# Mutating a minibinder against a site-specific integrase

The target was a site-specific integrase from Actinomycetes.

Target sequence: MHVQAVKTGGIVSSVVLVGPDGEPVPPVTRFLRYVLDSGRSPNTALAYGYDLRLVFEFFAERGIDWREFRPSLALELLGWLRRRPVRGPAQRLGLSSVGSGGWLLAPASVARVLAAVWSFYDWAIVAELVTGENPMRRPRDVALAMVAERHRPFMGNASR

Starting binder: MTYDELFDALYSADDEDFDEILDELAEKLEADGVDASDFVDVVRAFREQGNDEMVKALLSAFQYYLESQQ

Every structure and every effect of a mutation described here was predicted by computer, not measured.

## Val42Ser and Leu58Ile

With serine in place of Val42 and isoleucine in place of Leu58, the binder's predicted hold was looser than that of the starting design, our first reference. Val42 had nestled against the target's Leu78, Val110 and Ala111, and Leu58 against its Leu114. The mutant could not be placed reliably, but small, polar serine seemed a poor match for that greasy patch.

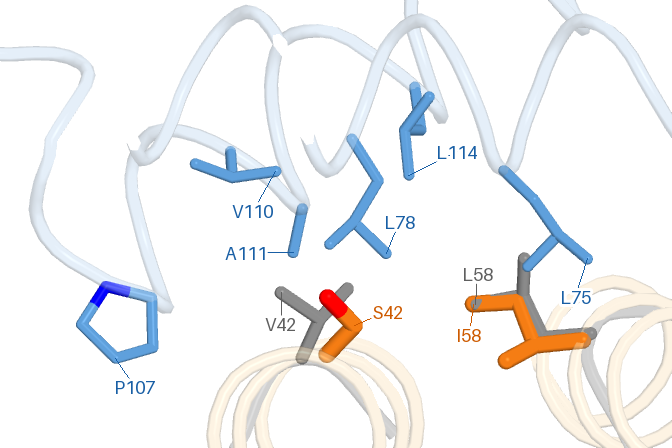
Ser42 and Ile58 near the target's Leu78, Val110 and Leu114, with old side chains gray, new ones orange and target residues blue. Only one of the repeated predictions is pictured each time, with dashes for its possible hydrogen bonds; the text goes by what most predictions agree on, which may be fewer bonds.

## Glu53Trp and Ala61Glu

For tryptophan in place of Glu53 and glutamate in place of Ala61, computed binding deteriorated. Glu53 had grazed the target's Trp118 and Arg137, while Ala61 lay against its Leu75. No dependable structure emerged, though a charge beside that leucine may have been costly.

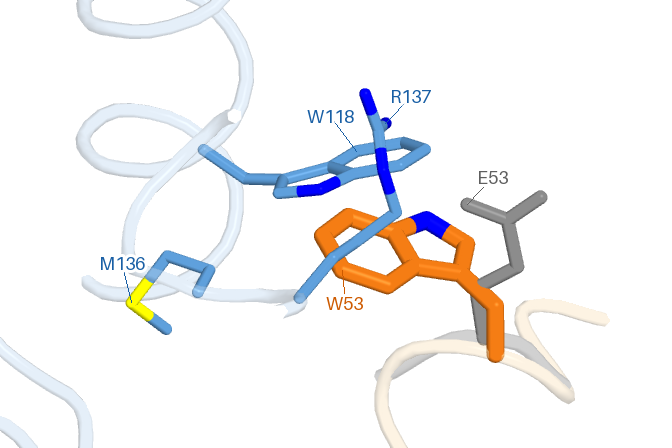
Trp53 with the target's Trp118, Met136 and Arg137.

## Val42Met

The mutant with methionine in place of Val42 was predicted to engage the target less strongly than the reference. Its position was uncertain. Because methionine is also hydrophobic, the site between the target's Leu78, Val110 and Ala111 probably suited valine's compact shape.

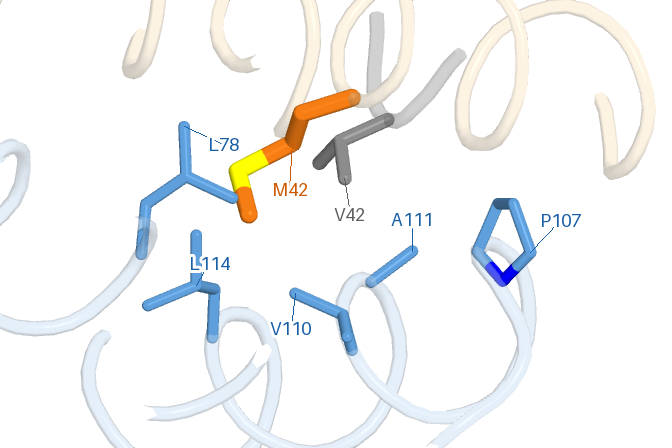
Met42 among the target's Leu78, Val110 and Ala111.

## Met54Trp and Ala61Ser

Tryptophan in place of Met54, with serine in place of Ala61, lowered predicted affinity. Met54 had rested on the target's Leu114 and Trp118, and Ala61 on its Leu75. A rigid ring or a new hydroxyl could have disturbed these contacts, but no trustworthy model showed which.

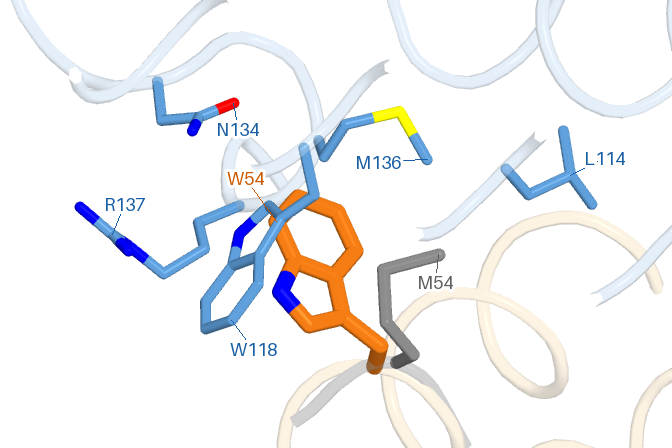
Trp54 near the target's Leu114, Trp118 and Met136.

## Glu53Leu and Met54Glu

Our calculations indicated that leucine in place of Glu53 and glutamate in place of Met54 disfavored complex formation. The binder found no convincing position. Plausibly, the pair took an acid away from the target's Arg137 and put one against its hydrophobic Leu114 and Trp118.

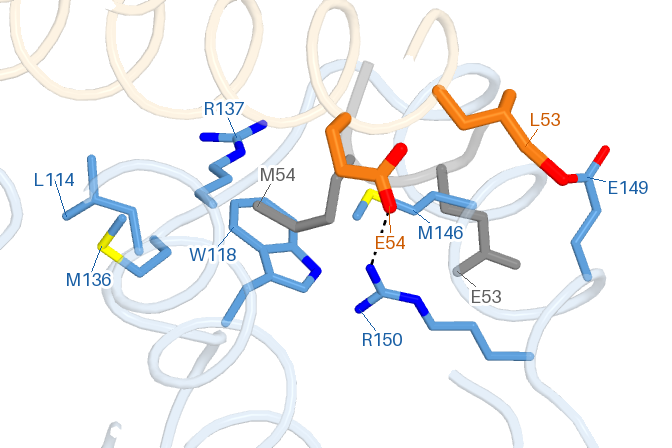
Leu53 and Glu54 near the target's Leu114, Trp118 and Arg137.

## Asp41Glu and Tyr64Glu

Glutamate in place of both Asp41 and Tyr64 left the predicted hold about the same. The binder shifted, and the longer Glu41 kept its contact with the target's Pro107 while forming a salt bridge to Arg82. Position 64 traded a brush with the target's Val142 for equally faint ones with Pro71 and Arg138. Neither mutation was kept.

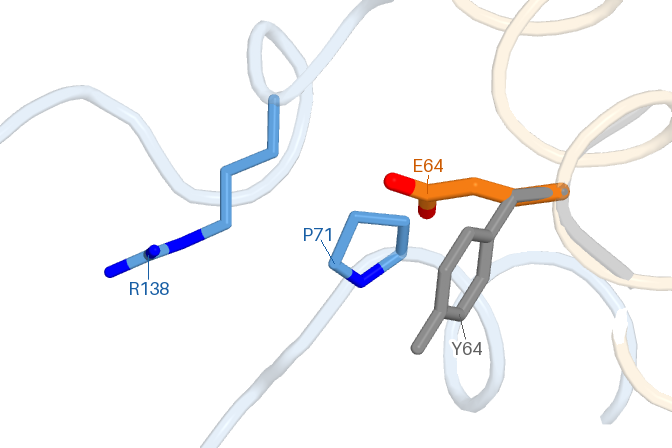
Glu64 beside the target's Pro71 and Arg138.

## Asp41Glu and Asn51Asp

With glutamate in place of Asp41 and aspartate in place of Asn51, modelled binding deteriorated, leaving no reliable arrangement to inspect. Glu41 had just been tolerated in another pairing, so suspicion fell on Asp51. Yet Asn51, in a binder loop, had made no steady target contact that would explain the loss.

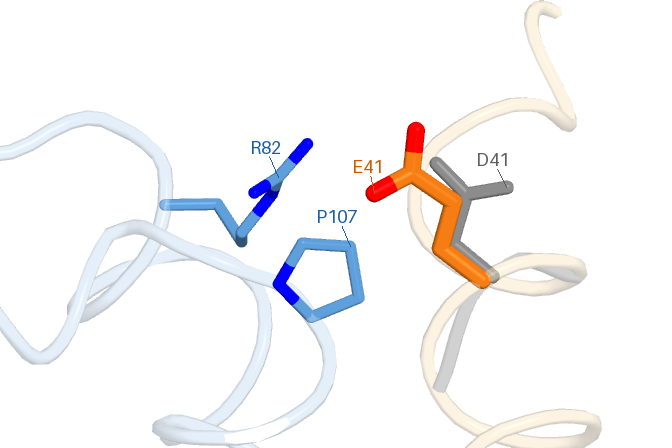
Glu41 with the target's Arg82 and Pro107.

## Phe46Leu and Tyr65Phe

The mutant with leucine in place of Phe46 and phenylalanine in place of Tyr65 was predicted to engage the target far more strongly, and became the reference. Position 46 kept its contact with the target's Ala111 but left Leu114, while position 65, now without a hydroxyl, stayed on Leu75.

The binder resettled, bringing its Met54 onto the target's Ala115 and its Ala57 onto Trp118. Shedding bulk may have let the helices seat better, though either mutation could have contributed.

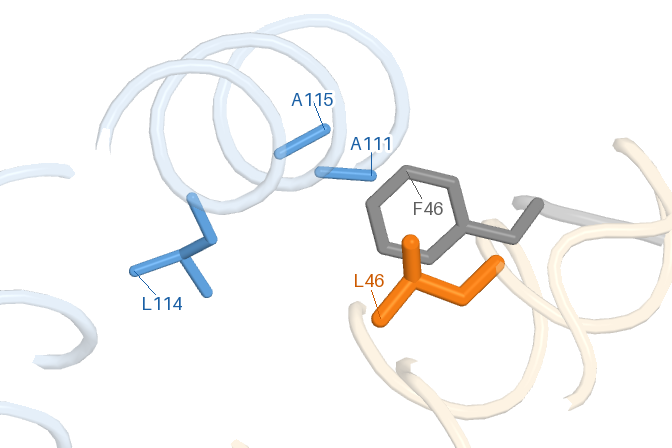
Leu46 near the target's Ala111, Leu114 and Ala115.

## Gln49Thr

Threonine in place of Gln49 kept predicted affinity near baseline and was not adopted. Gln49 had only skimmed the target's Ala108 and Ala111. The shorter threonine made no lasting contact as the binder shifted, but there had apparently been little to lose.

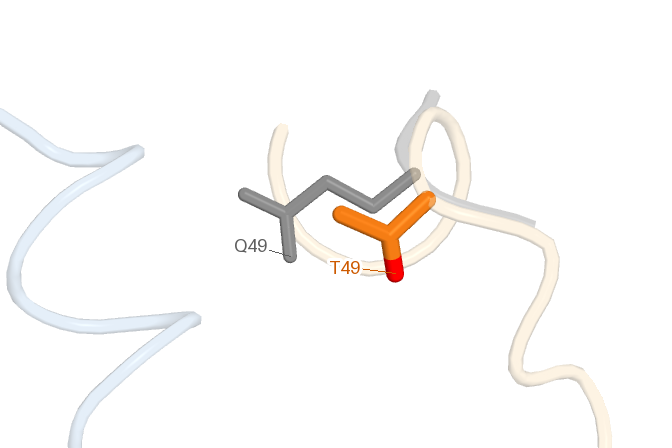
Thr49, with no target residue close enough to draw.

## Ser68Glu

Glutamate in place of Ser68 was computed to be roughly neutral toward complex formation. Neither side chain touched the target consistently. A salt bridge appeared elsewhere, between the binder's Asp35 and the target's Arg83, without evident benefit, and the reference stood.

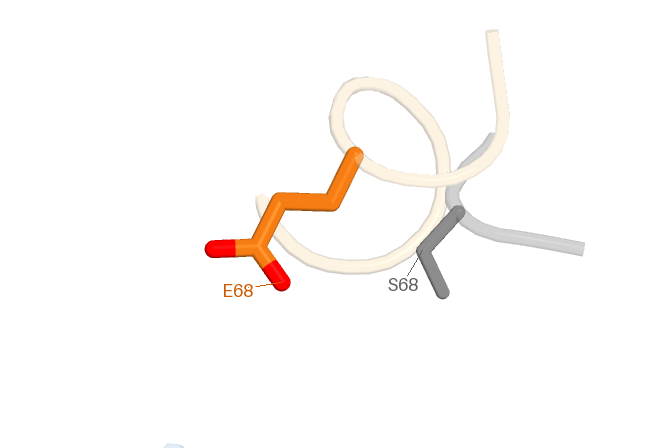
Glu68, with no target residue within drawing range.

## Leu46Phe and Glu53Lys

Phenylalanine in place of Leu46 and lysine in place of Glu53 made the predicted hold far looser. In the reference, Glu53 had lain on the target's Trp118 and formed a salt bridge with Arg137, which lysine would tend to repel. Restoring the ring beside the target's Ala111 may also have hurt, but no credible structure separated the two.

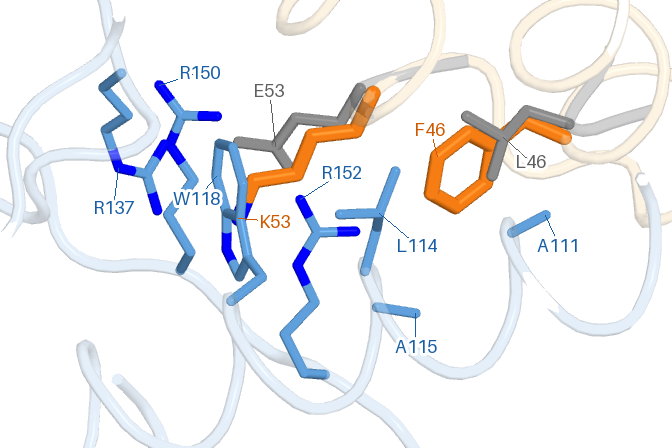
Phe46 and Lys53 near the target's Ala111, Trp118 and Arg137.

## Phe62Met and Tyr64Glu

With methionine in place of Phe62 and glutamate in place of Tyr64, predicted binding persisted essentially unchanged. As the binder moved, position 62 retained only a light touch on the target's Leu75, and position 64 left Arg140. The bridge from the binder's Asp35 to the target's Arg83 appeared again, perhaps compensating. Both mutations were dropped.

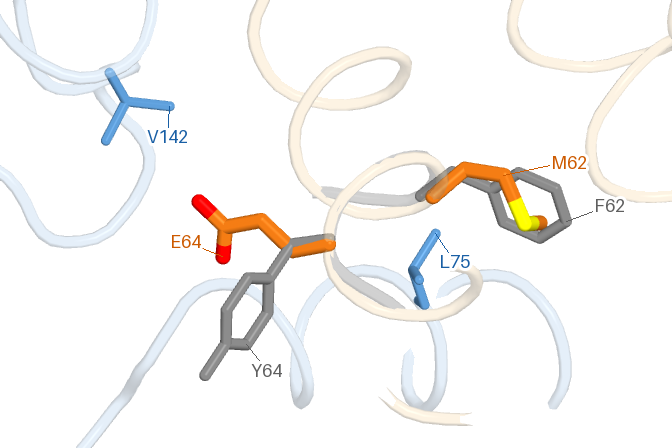
Met62 and Glu64 with the target's Leu75 and Val142.

## Val42Trp and Leu46Val

The mutant with tryptophan in place of Val42 and valine in place of Leu46 was expected to engage the target far less strongly. Val42 had been surrounded by the target's Leu78, Arg82, Pro107, Val110 and Ala111, with Leu46 also on Ala111. The mutant's placement was unresolved, but tryptophan probably overfilled a site where even methionine had fared worse.

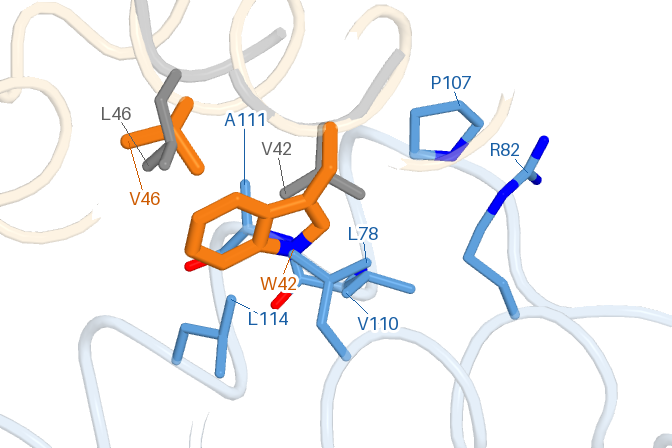
Trp42 and Val46 near the target's Leu78, Pro107, Val110 and Ala111.

## Leu46Ala

Alanine in place of Leu46 raised predicted affinity greatly, giving a new reference. Alanine only grazed the target's Ala111, where leucine had packed, but the binder shifted and its Ala45 gained contact with the target's Ala108. This lone mutation suggested that bulk at position 46 had been obstructing a better fit.

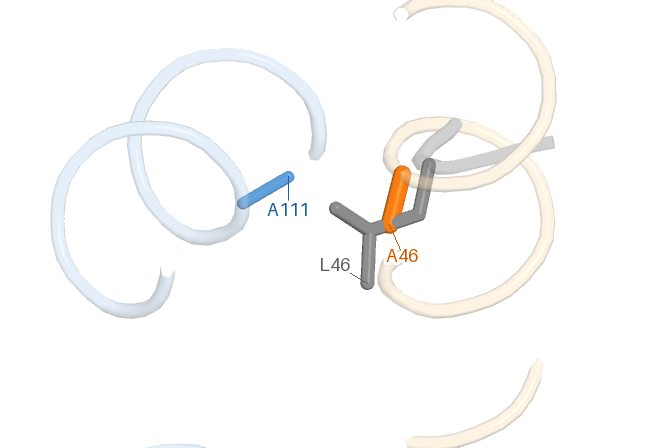
Ala46 opposite the target's Ala111.

## Asn51Gln and Asp52Asn

Our calculations indicated that glutamine in place of Asn51 and asparagine in place of Asp52 favored complex formation, and both entered the reference. The longer Gln51 lay against the target's Ala115, which asparagine had only brushed. Position 52 lost its charge and still made no steady contact.

The accompanying shift separated the binder's Leu58 from the target's Leu114 and broke a salt bridge from the binder's Glu67 to the target's Arg140. Glutamine's reach may have outweighed those losses, but it was not tested alone.

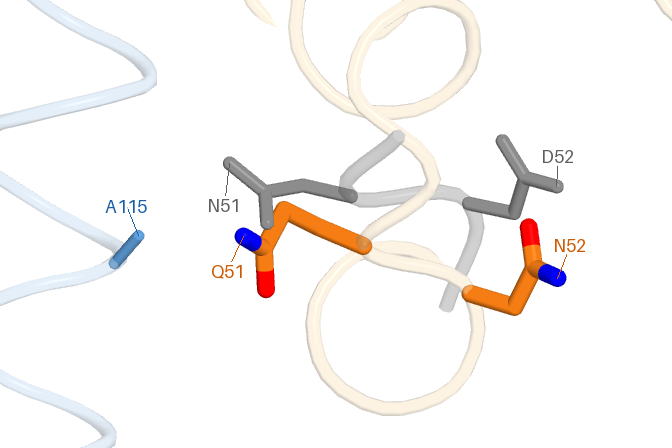
Gln51 and Asn52 with the target's Ala115.

## Phe39Tyr and Phe62Ala

Tyrosine in place of Phe39 and alanine in place of Phe62 loosened the modelled hold considerably. Both phenylalanines had pressed on the target's Leu75. Tyr39 still did, but Ala62 scarcely reached it. Lost hydrophobic cover or the added hydroxyl could have been responsible, even though the shifted binder's Leu58 regained the target's Leu114.

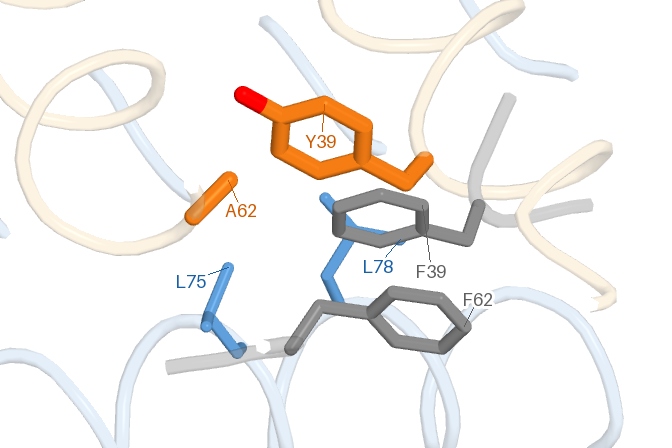
Tyr39 and Ala62 near the target's Leu75 and Leu78.

## Asp38Trp and Phe62Arg

For tryptophan in place of Asp38 and arginine in place of Phe62, predicted binding deteriorated sharply. Trp38 spread over the target's Leu78, Leu81, Arg82 and Val110, but gave up aspartate's salt bridges to Arg82 and Arg83. Arg62 abandoned the target's Leu75, and the shift pulled the binder's Val42 off the target's Arg82 and Ala111. The new packing apparently could not repay these losses.

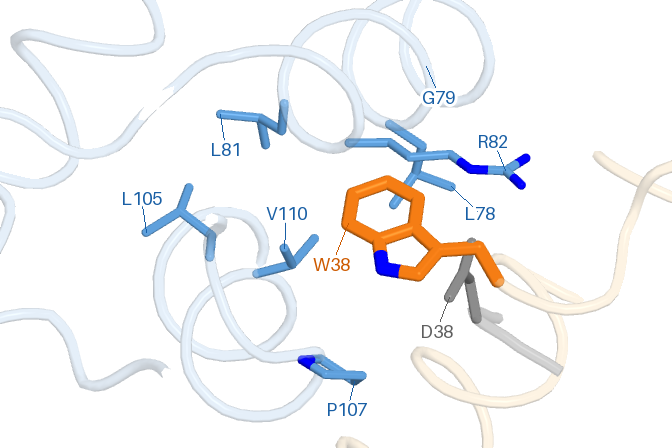
Trp38 near the target's Leu78, Leu81, Arg82 and Val110.

## Glu67Gln

The mutant with glutamine in place of Glu67 was predicted to engage the target about as strongly as the reference, and was not kept. The binder moved, but neither residue made steady contact. With the bridge to the target's Arg140 already gone, the charge seemed dispensable.

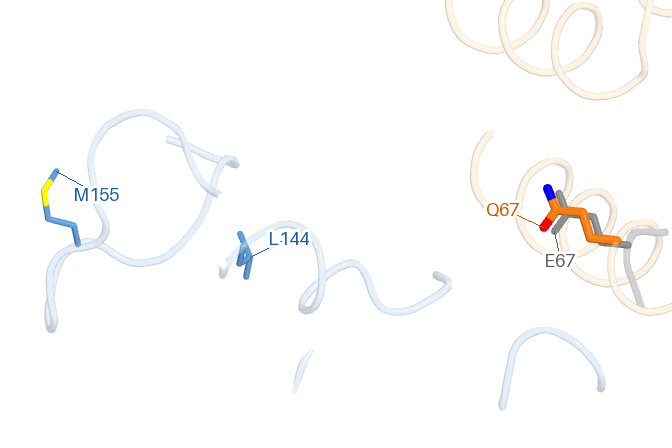
Gln67 with the target's Leu144 and Met155.

## The final design

The best design carried alanine in place of Phe46, glutamine in place of Asn51, asparagine in place of Asp52 and phenylalanine in place of Tyr65. It was predicted to bind far better than the start, through a confidently modelled interface.

Final binder: MTYDELFDALYSADDEDFDEILDELAEKLEADGVDASDFVDVVRAAREQGQNEMVKALLSAFQYFLESQQ

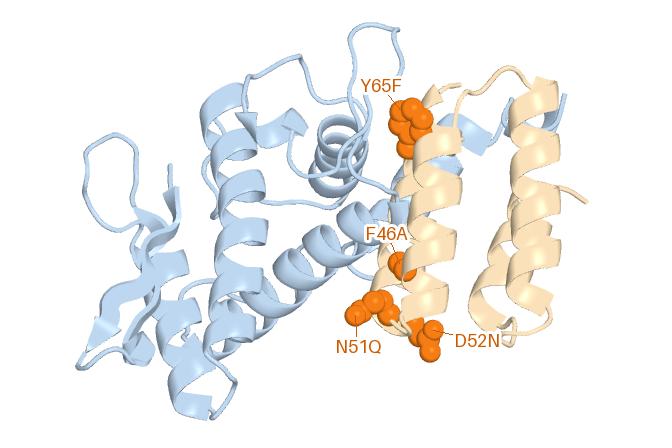
The final complex, with the target pale blue, the binder pale orange and side chains that differ from the start as orange spheres.

## What this target wants

The predictions favored a close hydrophobic fit from the binder's third and fourth helices. On the third, compact Val42 suited the target's Leu78, Val110 and Ala111, while small Ala45 and Ala46 faced the target's Pro107, Ala108 and Ala111. On the fourth, flexible Met54 and small Ala57 met the target's Trp118, with Met54 also covering Leu114, Ala115 and Met136. The binder's Phe39, Ala61 and Phe62 gave the target's Leu75 nonpolar cover.

Around this core, the models favored acids facing arginines: the binder's Asp35 with the target's Arg83, Asp38 with Arg82 and Arg83, and Glu53 with Arg137. The binder's neutral Gln51 reached the target's Ala115, while its positions 49, 64, 67 and 68 tolerated the changes tried.

The clearest thing to avoid was extra bulk at binder positions 42 and 46. Paired mutations also argued, less conclusively, against charges at 54, 61 or 62, stripping 62 down to alanine, and removing the acids at 38 or 53.